Biochemist: The target is an ABM domain-containing protein from Actinomycetota: MSVVVVAVLTPKPDRRGEVRAALVEAVEATHHEPGCELYSLNENDGAFVFVERWASREALDAHLAGPVLKKLGAVFADAVVDSNVQILSPVAAGDPAKSSV

The starting binder is a nanobody: EVQLLESGGGEVQPGGSLRLSCAASGFTFSDYDMSWYRQAPGKQREWVSTITKSGTIYYAESVKGRFTISRDNAKNTLYLQMSSLRAEDTAVYYCAKWDLDIDIGFITQLVPDYWGQGTLVTVKP

Predicted complex (target, then binder):
Amino acid sequence: MSVVVVAVLTPKPDRRGEVRAALVEAVEATHHEPGCELYSLNENDGAFVFVERWASREALDAHLAGPVLKKLGAVFADAVVDSNVQILSPVAAGDPAKSSV
Amino acid sequence: EVQLLESGGGEVQPGGSLRLSCAASGFTFSDYDMSWYRQAPGKQREWVSTITKSGTIYYAESVKGRFTISRDNAKNTLYLQMSSLRAEDTAVYYCAKWDLDIDIGFITQLVPDYWGQGTLVTVKP
Repeated sequence: MSVVVVAVLTPKPDRRGEVRAALVEAVEATHHEPGCELYSLNENDGAFVFVERWASREALDAHLAGPVLKKLGAVFADAVVDSNVQILSPVAAGDPAKSSV
Repeated sequence: EVQLLESGGGEVQPGGSLRLSCAASGFTFSDYDMSWYRQAPGKQREWVSTITKSGTIYYAESVKGRFTISRDNAKNTLYLQMSSLRAEDTAVYYCAKWDLDIDIGFITQLVPDYWGQGTLVTVKP
């Protein structure tokens, strides 16, 4: 059963560029992980937002335990002031072409 | 209440070995992933190694083959055996605890929730 994740990260304003570079590197690495169906980095003036889809909960758990996130842990501890991560189940409704992430 | 206390740092010649320990208290040690990080003077903190609660082990590429992470759940202690040490390994080494308590709709921490005070490793030129 696919799993959807939305993660919102608020960088320190003076460290935003450093955080952005680390997140881009993480995207490139994560796209090679088994079960990664979507790992999409997005931004506005104050935040970075990941929208993710994983083939299974097991694939997501492997990602969370894995080296990409552990490597990011140092950057996040030093340069990110807030994070908010939601782990979600898709709701089957309406036209799948418009309701699926 | 949660405490992580690193020890075992010191000065060593290139090619030498050290064993770092991290004594943990205030939580059920076996339930959590544990990591080593390091910070060299003037540089950003970087990840070194992780051992998960299930025993899976990961290393940063720069230390693979030279460092060995392990844990002793009966003694609530995390270890880092360092060998073939190089000048670039000079850093303060930190023990870190992860709380990845995840449920559907739950906010997951993306950072270690506790850090030790660190232990200094100096590899002489």

With each chain numbered sequentially, rather than by an antibody scheme, how does the binder sit?

Structural biologist: All structures and binding changes here are computed, not measured. The binder gathers Asp33, Tyr37, Trp47, Thr50 and Trp98 around the target's helical Lys70, with Asp33 forming a salt bridge. Framework Arg45 pairs with target Asp78. In CDR3, Leu100, Ile102 and Leu110 cover a hydrophobic surface made by target Leu64, Leu69, Phe76, Val85 and Ile87.

Biochemist: Could the binder mutation p.Leu110Phe weaken the interaction?

Structural biologist: Yes, it is predicted to, so the starting design remains the current lead. Leu110 rests against target Leu69, Phe76 and Val85. Phenylalanine keeps those neighbours and adds target Leu64, but its rigid ring may fit less comfortably than the smaller, branched leucine.

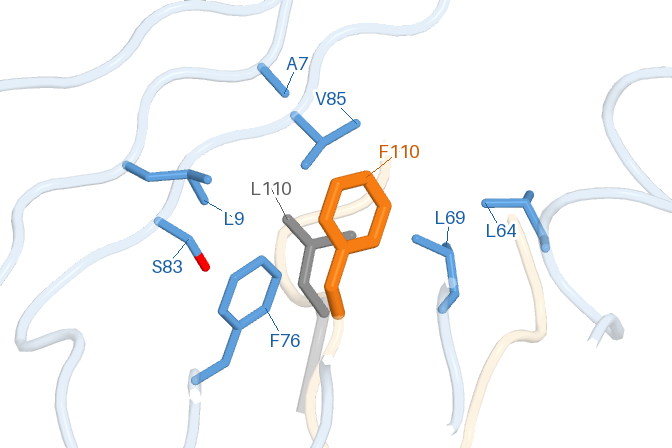
Binder p.Leu110Phe, with the old side chain gray, the new one orange, and target residues including Leu69, Phe76 and Val85 blue. Only one of the repeated predictions is pictured each time, with dashes for its possible hydrogen bonds; the text goes by what most predictions agree on, which may be fewer bonds.

Biochemist: Can I order p.Tyr58Val without worrying about losing binding?

Structural biologist: No, predicted binding drops sharply. Tyr58 in CDR2 lies against target Gly66 and Pro67, whereas valine only grazes the proline. Aromatic rings stack well on proline, and valine is probably too short to substitute. Binder Arg45 also loses its salt bridge to target Asp78.

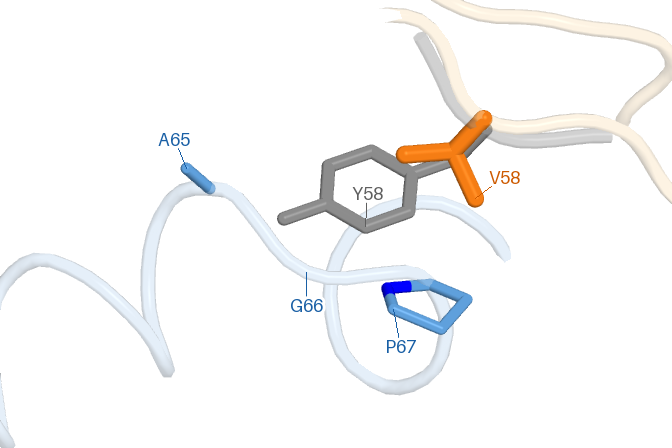
Binder p.Tyr58Val beside target Ala65, Gly66 and Pro67.

Biochemist: Give a verdict on p.Ile107His: tighter, looser or the same?

Structural biologist: About the same, as modelled, so isoleucine stays. Either residue at this CDR3 position contacts target Asn84, a polar neighbour that seems to have little preference between them.

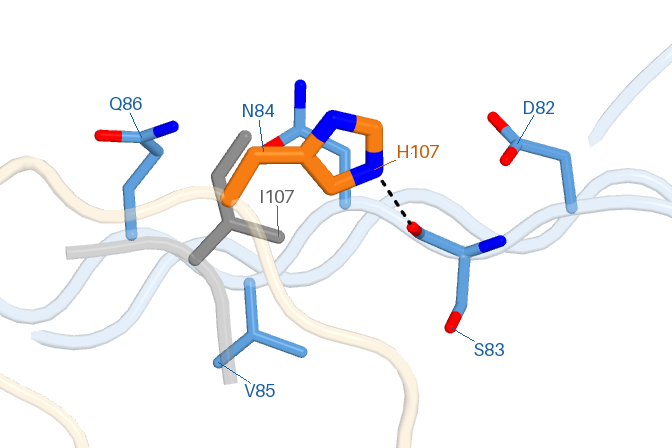
Binder p.Ile107His with target Ser83, Asn84 and Val85.

Biochemist: For my report, what is the expected effect of p.Asp103Asn + p.Gly105Ile?

Structural biologist: It is expected to diminish binding greatly. In CDR3, Asp103 only brushes target Arg57, and Gly105 target Gln86 and Ile87. The mutant cannot be placed reliably. Losing a charge or restricting a flexible glycine might disturb the loop, but neither mutation can be singled out.

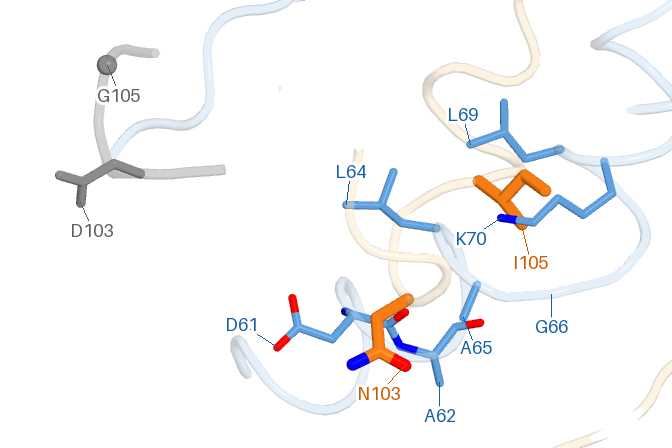
Binder p.Asp103Asn + p.Gly105Ile, overlaid on the current lead's pose, with target Leu64, Ala65 and Leu69.

Biochemist: With p.Trp98Arg + p.Ile102His, would the binder hold on more firmly?

Structural biologist: No, far less firmly, by prediction. Trp98 lies against target Lys70 and Gly73, while Ile102 touches target Leu64 and Ile87 and hydrogen-bonds through its backbone to target Arg57. No dependable arrangement emerges for the mutant. A positive charge beside the lysine, a polar ring on hydrophobic surface, or both could be responsible.

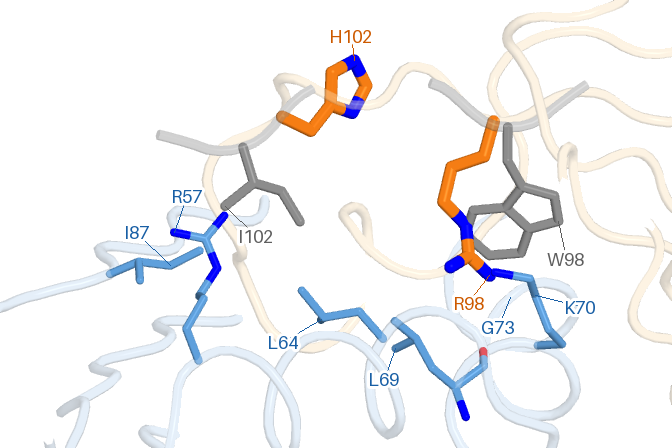
Binder p.Trp98Arg + p.Ile102His, overlaid on the current lead's pose, with target Leu64, Lys70, Gly73 and Ile87.

Biochemist: What is the expected affinity change for p.Asp33Lys + p.Leu110Met?

Structural biologist: A large predicted decrease, with the mutant's placement uncertain. In CDR1, the acidic partner of target Lys70 becomes a like charge, while Leu110 gives way to a more flexible chain. Repulsion is plausible, though the two effects cannot be separated.

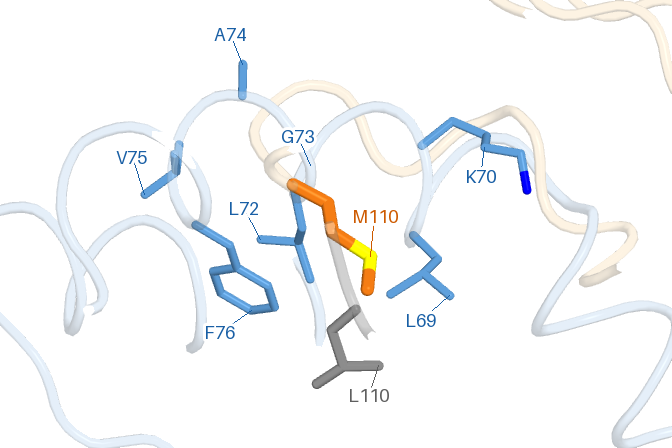
Binder p.Leu110Met, with the mutant overlaid on the current lead's pose, near target Leu69, Gly73 and Phe76.

Biochemist: Could p.Ser54Gly weaken the interaction?

Structural biologist: Unlikely; it is predicted to strengthen it, and this mutant becomes the current lead. Neither residue at this CDR2 position keeps steady contact with the target. Elsewhere, binder Arg45 gains packing against target Asp78, but the local contacts don't explain the improvement.

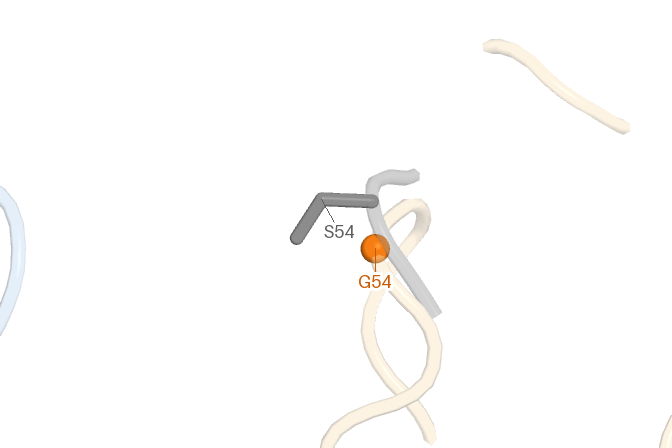
Binder p.Ser54Gly, with no target residue near enough to draw.

Biochemist: Can I order p.Leu110Asn and count on keeping binding?

Structural biologist: No, expect a steep drop. In the current lead, Leu110 sits among target Leu69, Phe76 and Val85, with a backbone hydrogen bond to target Ser83. The mutant has no trustworthy pose, probably because a polar amide is costly to bury among those hydrophobic side chains.

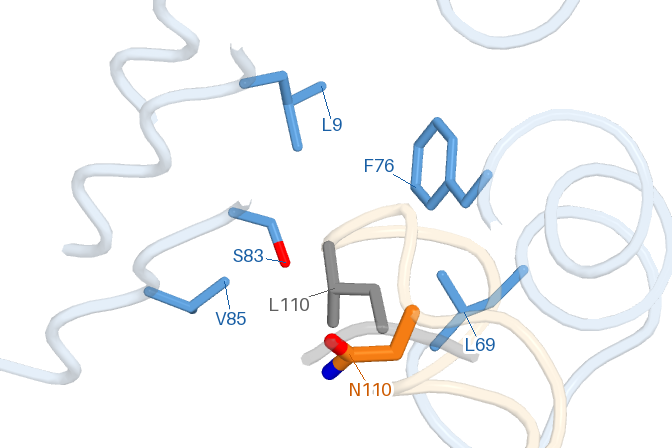
Binder p.Leu110Asn, overlaid on the current lead's pose, near target Leu69, Phe76 and Val85.

Biochemist: Your verdict on p.Gln109Lys: tighter, looser or the same?

Structural biologist: Much the same in the prediction, so Gln109 stays. Both residues at this CDR3 position merely skim target Ser83. Binder Arg45 loses its packing and salt bridge with target Asp78, and binder Trp115 its contact with target Ala77, without evident cost.

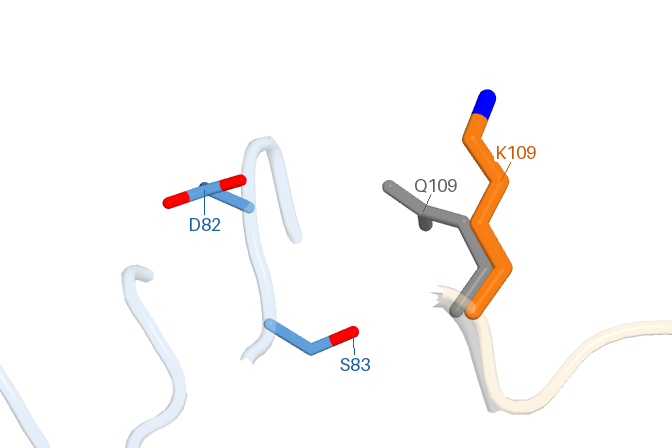
Binder p.Gln109Lys beside target Asp82 and Ser83.

Biochemist: Briefly, what effect is expected from p.Phe106Arg + p.Val111Gln?

Structural biologist: It is expected to enhance binding, and both CDR3 mutations join the current lead. Phe106 leans on target Gln86, whereas arginine only grazes target Val85 and Gln86. Gln111 keeps valine's contacts with target Phe76 and Ala77. Polar side chains may suit partly exposed sites, but the contacts offer no clear cause, and neither mutation can take the credit alone.

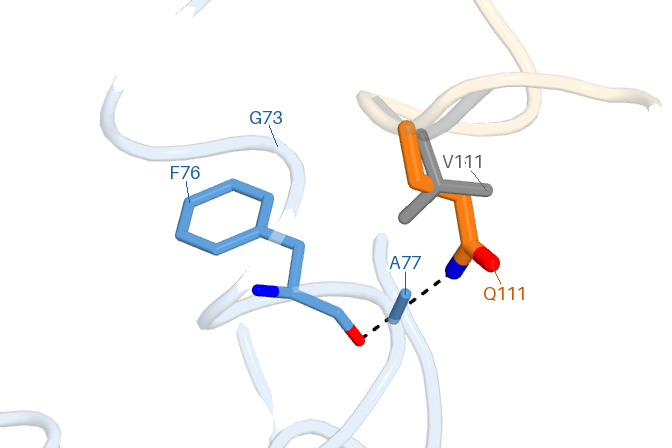
Binder p.Val111Gln with target Gly73, Phe76 and Ala77.

Biochemist: Would p.Leu110Phe, made in this current lead, give a firmer hold?

Structural biologist: No, the modelled hold is far weaker. The ring keeps target Leu69 and Phe76 but trades target Val85 for Ala7, Leu9 and Phe50, and its backbone hydrogen-bonds to that of target Gly73. Binder Asp33, Gln44 and Arg45 lose packing on target Lys70, Glu18 and Asp78, respectively. Accommodating the ring may shift the whole binder.

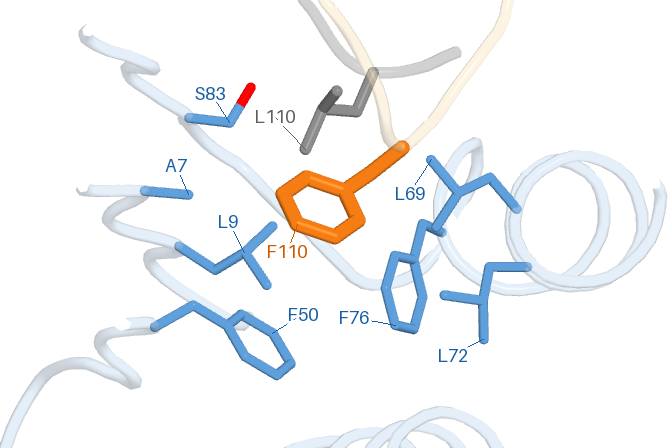
Binder p.Leu110Phe among target Ala7, Leu9, Phe50, Leu69 and Phe76.

Biochemist: What affinity change is expected for p.Thr56Ile?

Structural biologist: None to speak of is predicted, and threonine stays. Neither side chain at this CDR2 position touches the target consistently, so the added hydrophobic surface presumably has nothing to cover.

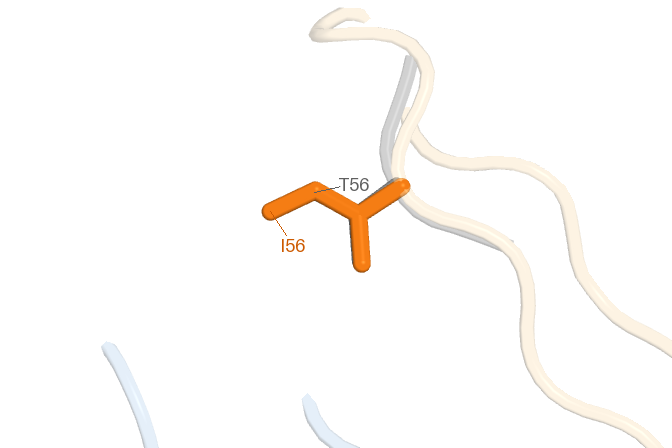
Binder p.Thr56Ile, with no target residue close enough to show.

Biochemist: Could p.Ile104Gly weaken the interaction?

Structural biologist: Unlikely; predicted binding strengthens, and the mutation is carried into the current lead. Neither residue makes lasting contact with the target, so any benefit is probably indirect. Glycine permits more backbone conformations, which might help CDR3 settle against the target.

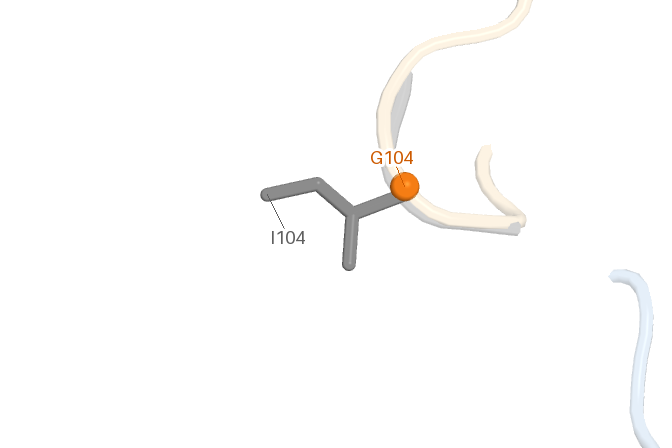
Binder p.Ile104Gly, with no target residue within drawing range.

Biochemist: Can I order p.Ser35Gln without risking binding?

Structural biologist: No, computed binding falls a long way. Ser35 in CDR1 scarcely reaches target Lys70, while glutamine presses against it. Binder Asp33 loses its packing there, as do binder Gln44 on target Glu18 and binder Arg45 on target Ala74. The longer side chain may crowd an already occupied site.

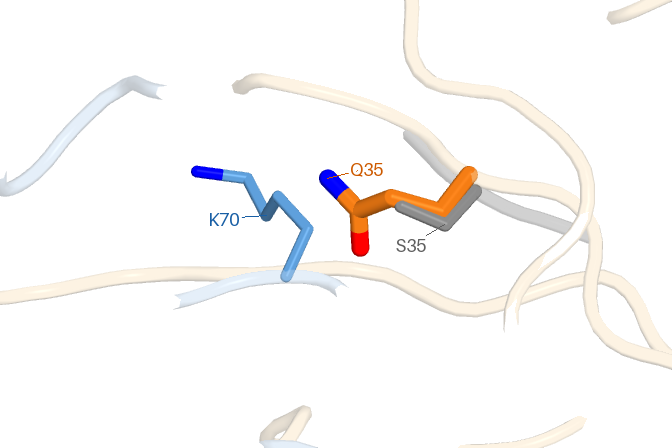
Binder p.Ser35Gln beside target Lys70.

Biochemist: Tighter, looser or the same for p.Trp98Met?

Structural biologist: Much looser, by prediction. Trp98 now spans target Leu69, Lys70 and Gly73, while the mutant's position is too uncertain to assign contacts. Methionine is hydrophobic too, which suggests that the broad, flat ring matters, perhaps by covering the helix where glycine leaves room.

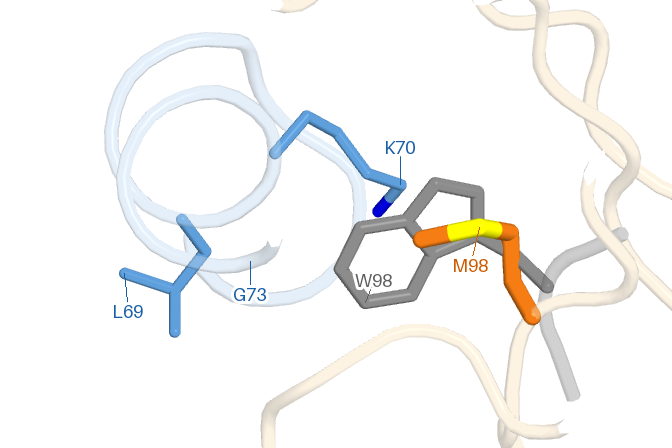
Binder p.Trp98Met with target Leu69, Lys70 and Gly73.

Biochemist: What should my report give as the expected effect of p.Thr50Lys?

Structural biologist: It is expected to diminish binding severely. Thr50 in CDR2 tucks against target Lys70, and the mutant yields no convincing complex. A long, positive side chain would plausibly both crowd and repel that lysine.

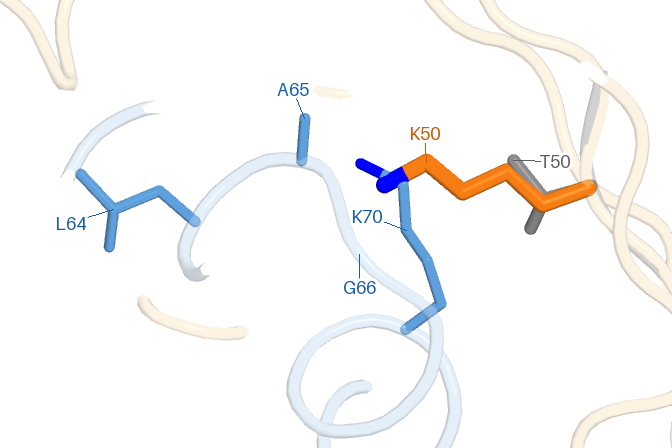
Binder p.Thr50Lys, overlaid on the current lead's pose, near target Leu64, Gly66 and Lys70.

Biochemist: Which design comes out best overall?

Structural biologist: The one carrying p.Ser54Gly + p.Ile104Gly + p.Phe106Arg + p.Val111Gln: EVQLLESGGGEVQPGGSLRLSCAASGFTFSDYDMSWYRQAPGKQREWVSTITKGGTIYYAESVKGRFTISRDNAKNTLYLQMSSLRAEDTAVYYCAKWDLDIDGGRITQLQPDYWGQGTLVTVKP

Its predicted binding is far better than the starting design's, and its interface is modelled with confidence. Binder Gly105 and Ile107 form backbone-to-backbone hydrogen bonds with target Ile87 and Val85, respectively, laying CDR3 along a target strand.

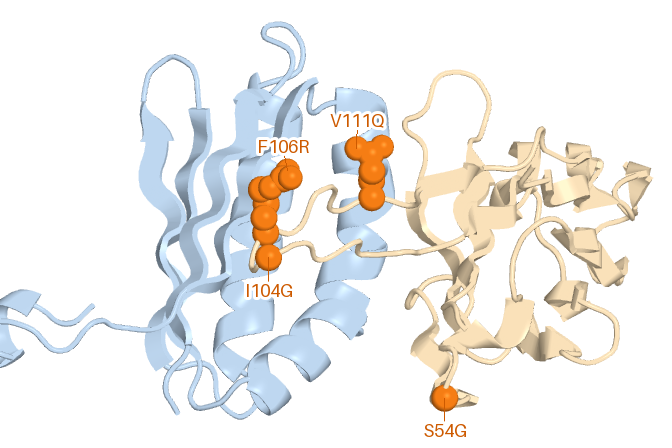
The whole final complex, with the target pale blue, the binder pale orange and side chains that differ from the start as orange spheres.

Biochemist: So what does this target want from a binder?

Structural biologist: The predictions favor a close-fitting cradle for target Lys70, built from the binder's acidic Asp33, small Ser35 and Thr50, and broad aromatic Trp98. They also favor tyrosine at binder position 58 against target Pro67, and leucine at 110 against target Leu69, Phe76 and Val85. Framework Tyr37, Arg45 and Trp47 add contacts, though no mutant tests them.

The predicted gains lie outside that core, with glycines at binder positions 54 and 104 and the Arg106 and Gln111 pair. The predictions argue against positive charge or extra bulk beside target Lys70, giving up the rings at binder positions 58 and 98, and putting either an aromatic ring or a polar amide at 110.